# Designing a minibinder for a THUMP domain

The target is the THUMP domain of a probable tRNA sulfurtransferase from Halobacterium salinarum.

Target sequence: GRAADAAADTFGVVSASPAVSVAPDLDAISDALAAAARAHYDGGAFAVDARRAGTHDFDSHDVNRVGGDAVWAAVEDDFQPVVDLDDPDITFFVEVRDAEAFVFLTH

Starting binder sequence: SLKFSPKNKLIILKIFLEIAKNYPPNDAVMVFDVDYPDPDEYQVVFVSYDPEKGILRVIDDDDEVYEFPASDIQ

Co-folded model of the target and the binder:
């Protein structure tokens, strides 16, 4: 109703988290994911969860695979990394937009 | 387009500005927002603040970029 609509307007913002902005291409996204992994991965299972919100010559599955390889490579010297898409200990989120891509850890 | 009611536009922009100011200058901040006509829908926007220019930058879920002078918001 109107009361619920007014309250929802006030509480429209649910959460906020920092994001790294990079060029919307696989190399730049991979570099950002590797950097995020070096900074935040501490062992255990990880996943890359990408969403594409525009037209590019790659899709979210490309980002998940290539980005996952980048995370793996960034941490394999110090850890025994594991990928688990169902119950990861850490998820690296990627939001691909037309002019930039964003990498962040909470959603 | 930014999906919030016109009467609440200024209030929401003030919230975005206050959020962005709590992060380093020009750093992007993901903001999770709820579409009020359908409480199960939401949009993901990215906000950043340039304190040198006094500009709040908002990128909506359709990749449209909006720039708002903080002086127009505050």
């Amino acid at each position: 109703g109107r009361a619920a609509d007014a309250a929802a307007d006030t509480f429209g913002v649910v959460s906020a988290s920092p994001a790294v902005s990079v060029a919307p291409d696989l190399d730049a996204i991979s570099d950002a994911l590797a950097a995020a992994a070096r900074a935040h991965y501490d062992g255990g299972a990880f996943a890359v969860d990408a969403r594409r919100a525009g037209t590019h010559d790659f899709d979210s599955h490309d980002v998940n695979r290539v980005g996952g390889d980048a995370v793996w490579a960034a941490v394999e010297d110090d850890f025994q990394p594991v990928v688990d898409l169902d119950d990861p200990d850490i998820t690296f989120f990627v939001e691909v937009r037309d002019a930039e891509a964003f990498v962040f850890l909470t959603h | 387009s930014l999906k919030f009611s016109p009467k609440n536009k200024l209030i929401i922009l003030k919230i975005f500005l206050e959020i962005a100011k709590n992060y380093p200058p020009n750093d992007a901040v993901m903001v999770f927002d709820v579409d009020y006509p359908d409480p199960d829908e939401y949009q993901v926007v990215f906000v950043s603040y340039d304190p040198e220019k006094g500009i709040l930058r908002v990128i909506d879920d359709d990749d449209e970029v909006y720039e708002f002078p903080a002086s127009d918001i505050q």

All structures and binding effects described here are computed, not measured.

## The binder's helix, first strand and adjoining loop

The first design combines the binder mutations Ile15Leu and Val34Pro. The modelled interface improves greatly, and this becomes the working design. In the helix, Ile15 has no lasting contact, whereas Leu15 rests against target Ala16. In the loop, Val34 only grazes target Gly12 and Val14, while Pro34 settles against both and Val13. The binder also shifts, bringing its Asn8 and Ile12 onto target Val14 and its Phe16 onto target Ala16, although its Met30 and Phe46 lose some contacts. Better coverage of this nonpolar surface may explain the gain, but neither mutation can be credited alone.

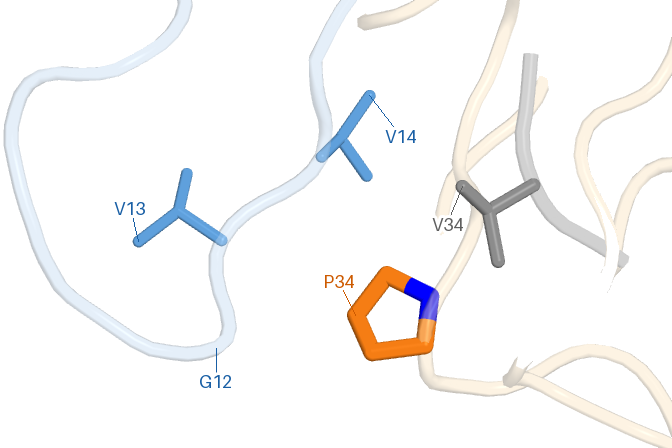
Val34Pro by target Gly12, Val13 and Val14, with the old binder overlaid on the new pose (old side chain gray, new one orange, target residues blue). Each close-up shows one of several predicted models, with close polar atoms joined by dashes; only those that persist from model to model count as bonds in the text.

Met30Leu, in the first strand, ranks lower than the working design and is dropped. Both residues form a backbone hydrogen bond with target Ser17 and touch target Ala19, Glu95, Phe102 and Phe104, so the contacts do not explain the decline. Possibly flexible methionine fits this surface better than branched leucine.

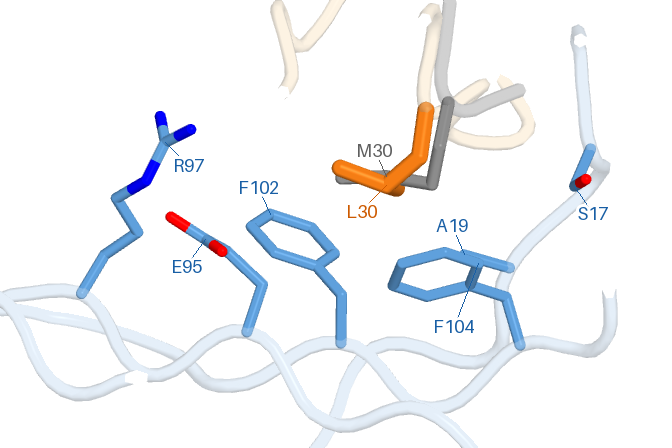
Met30Leu with target Ser17, Ala19, Glu95, Phe102 and Phe104.

With Val29Tyr, the design scores far below the working design. Val29 lies against target Ala16, and with tyrosine the binder can no longer be placed reliably. A large ring probably lacks room where the strand and helix meet the target. Valine stays.

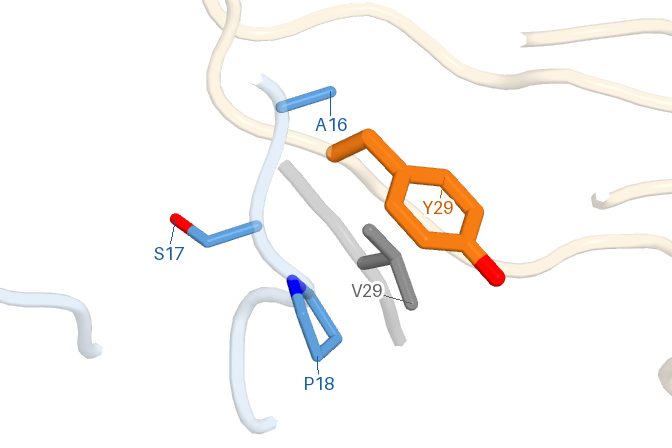
Val29Tyr with target Ala16, Ser17 and Pro18.

The next design pairs Asn26Tyr with Met30His, both in the first strand, and ranks far lower. Asn26 has no stable partner, while Met30 reaches the target's Phe102 and Phe104. The mutant's binding position is too uncertain to show new contacts. A polar ring at position 30 is the likelier cause, though the effects cannot be separated. Neither mutation is kept.

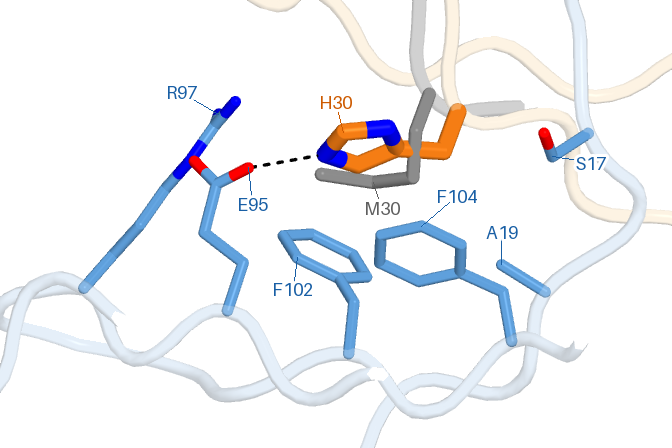
Met30His with target Ser17, Ala19, Glu95, Phe102 and Phe104.

Ala28Lys leaves the ranking about the same. Lysine preserves alanine's backbone hydrogen bond with target Ala19 and its contact with target Phe102. The extra length and charge seem to add little at a position that pairs through its backbone, and the working design retains alanine.

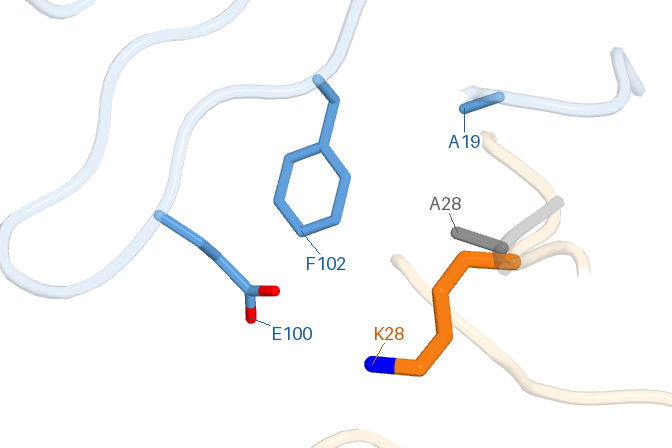
Ala28Lys with target Ala19, Glu100 and Phe102.

## The second strand and the interface margins

Phe46Lys, in the second strand, is expected to help and joins the working design. In the current pose neither side chain consistently reaches the target, so local contacts leave the gain unexplained. Elsewhere, binder Ile11 gains contact with target Val14, and binder Leu15 with target Ser15. Lysine may simply suit a position outside the packed interface better than a hydrophobic ring.

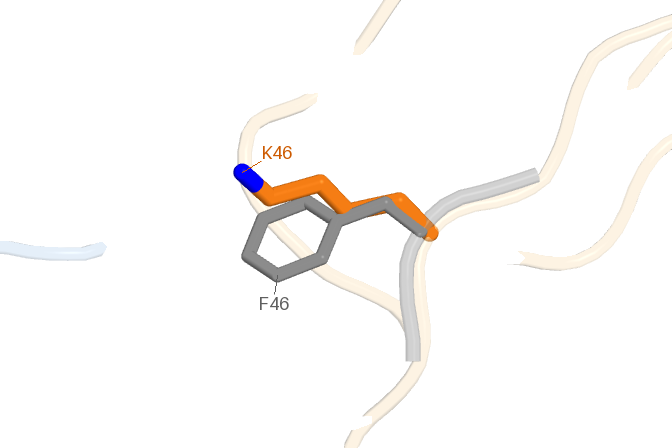
Phe46Lys, with no target residue near enough to be drawn.

When Ile11Asp and Asp40Tyr are made together, the modelled interface deteriorates. Helix residue Ile11 touches target Val14, and loop residue Asp40 forms a salt bridge with target Arg52; neither replacement holds a contact. The binder's N-terminus gains contacts, but its Asn8 and Ile12 also leave target Val14. Lost helix packing, the lost charge pair or both could be responsible, and both mutations are discarded.

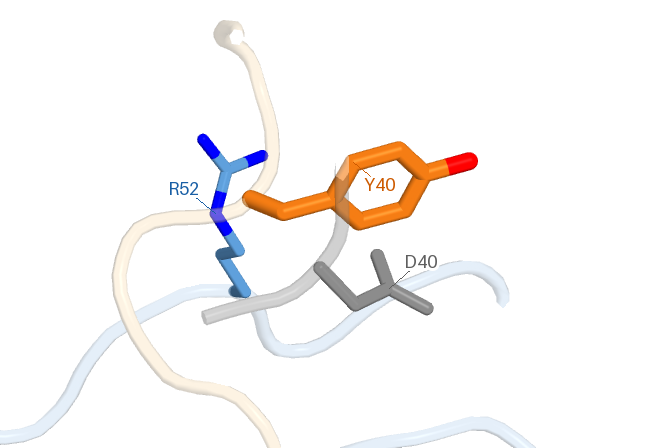
Asp40Tyr with target Arg52.

## Along the paired strands

Phe32Lys scores about level with the working design and is not adopted. The backbone hydrogen bond with target Ser15 survives, although lysine brings its positive charge near target Arg51. The aromatic ring appears dispensable, plausibly because this position engages the target mainly through its backbone.

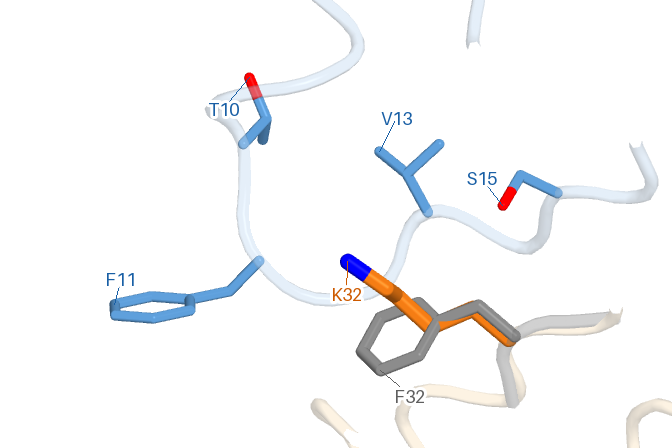
Phe32Lys with target Thr10, Phe11, Val13 and Ser15.

Combining Ala28Met with Met30His is expected to hurt severely, so neither is retained. Both backbone pairings persist, but Met28 trades alanine's contact with target Phe102 for packing against target Ala19 and Ser21. His30 hydrogen-bonds to target Glu95 and still touches Phe104, yet loses Ala19 and Phe102. The new polar bond apparently cannot make up for the lost nonpolar packing, to which either mutation may contribute.

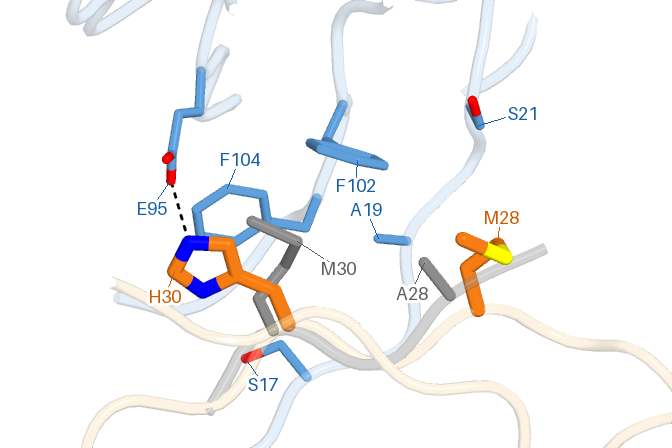
Ala28Met and Met30His with target Ala19, Ser21, Glu95, Phe102 and Phe104.

A design carrying Ala28Lys and Met30Leu ranks lower and is set aside. Lys28 adds a salt bridge with target Glu100. Leu30 keeps its backbone bond and touches both target phenylalanines, but no longer reaches Ala19 or Glu95. Since Ala28Lys alone is neutral and Met30Leu alone ranks lower in earlier designs, leucine is the probable cause.

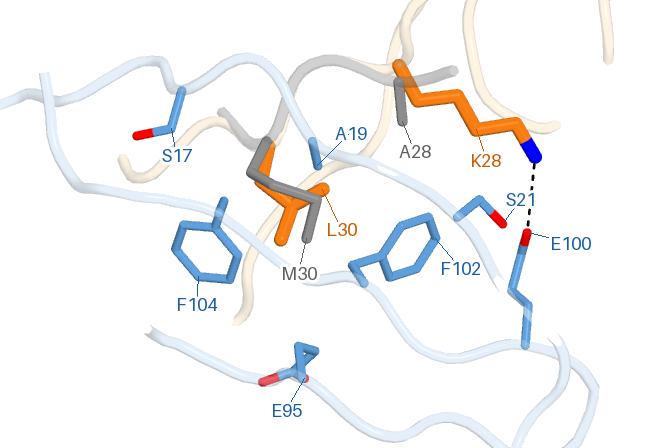
Ala28Lys and Met30Leu with target Ala19, Glu95, Glu100, Phe102 and Phe104.

Asp27Thr together with Phe32Lys scores above the working design, and both mutations are carried forward. Asp27 hydrogen-bonds to the backbone of target Ala19 and Ser21 and touches Val20; Thr27 instead leans on target Pro18. Lys32 keeps the backbone bond with target Ser15, and binder Lys46 gains a salt bridge with target Glu100, while some helix contacts lapse. Because Phe32Lys alone is neutral on the same background, the gain points to Thr27, alone or in concert with Lys32. Threonine favors strands and offers a methyl group, which may suit the proline ring.

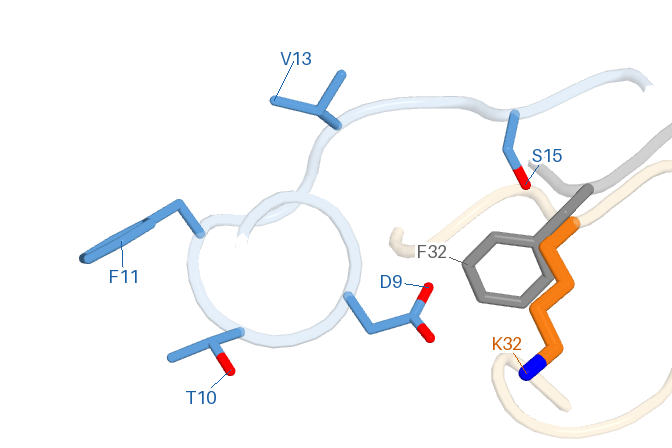
Phe32Lys with target Asp9, Thr10, Phe11, Val13 and Ser15.

## Around target Val14 and Phe102

With Ile12Val and Pro34Val, the design ranks about the same, and the working design stands. The smaller Val12 still reaches target Val14. Val34 gives up proline's contact with that residue, but adds target Phe11 and a backbone hydrogen bond with target Val13. Proline thus seems unnecessary in this context, although opposing effects of the two mutations could cancel.

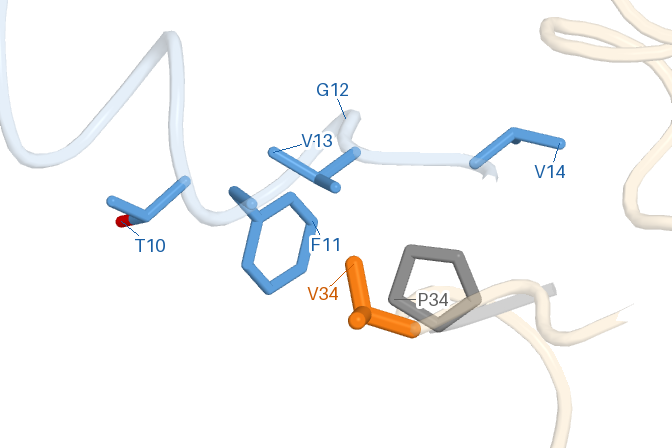
Pro34Val with target Phe11, Gly12, Val13 and Val14.

Ile12Gln scores below the working design and is not kept. Glutamine still touches target Val14, but binder Pro34 loses that contact and binder Thr27 leaves target Pro18, with other contacts forming elsewhere. A polar amide is probably a poorer neighbor for the target's valine than isoleucine or valine is.

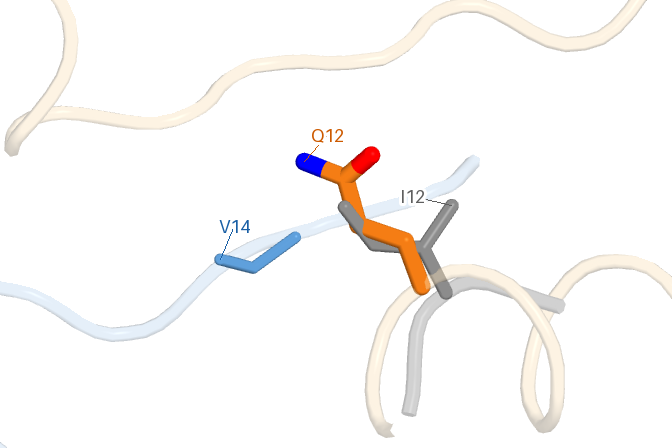
Ile12Gln with target Val14.

Under Met30Glu and Val44Asp, the modelled interface deteriorates sharply, and both are rejected. Met30 and the second strand's Val44 each lie against target Phe102, whereas the mutant has no dependable binding position. Two carboxylates would likely be costly to bury against an aromatic surface, and the target's Glu95 and Glu100 may repel them. Their separate shares are unknown.

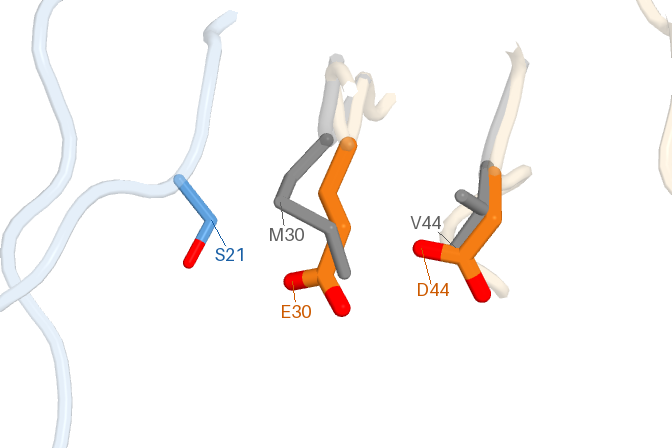
Met30Glu and Val44Asp with target Ser21, the old binder overlaid on the new pose.

## The whole interface

The best design carries Ile15Leu, Asp27Thr, Phe32Lys, Val34Pro and Phe46Lys, and ranks far higher than the starting binder.

Its sequence: SLKFSPKNKLIILKLFLEIAKNYPPNTAVMVKDPDYPDPDEYQVVKVSYDPEKGILRVIDDDDEVYEFPASDIQ

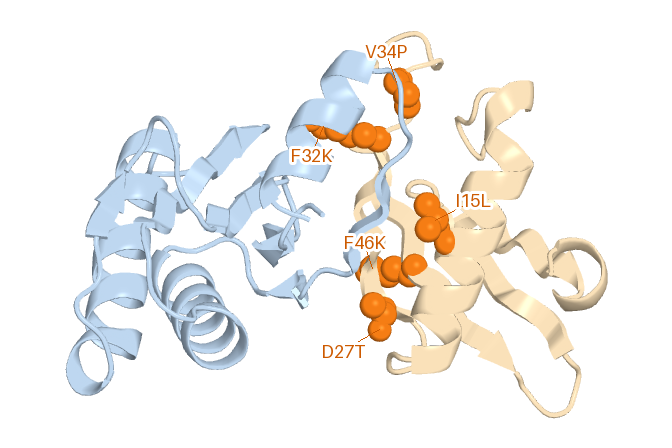
The final complex, with the target pale blue, the binder pale orange and side chains that differ from the start as orange spheres.

The predictions favor a binder strand whose residues 28, 30 and 32 pair through the backbone with target Ala19, Ser17 and Ser15. Positions 28 and 32 tolerate lysine. Position 30 does best with flexible, nonpolar methionine, which joins binder Tyr42 and Val44 in covering target Phe102 and Phe104.

They also favor nonpolar packing along target Val14, Ala16 and Pro18, supplied by binder Ile12, Leu15, Ile19, Tyr23 and a compact Val29. At the binder's margins, threonine suits position 27, proline or apparently valine suits 34, and lysine suits 46, near target Glu100.

The models argue against a bulky ring at binder position 29, a polar residue at 12 and leucine at 30. On the less direct evidence of paired mutations, they also discourage histidine at 30, acidic residues at 11, 30 or 44, and tyrosine in place of Asp40.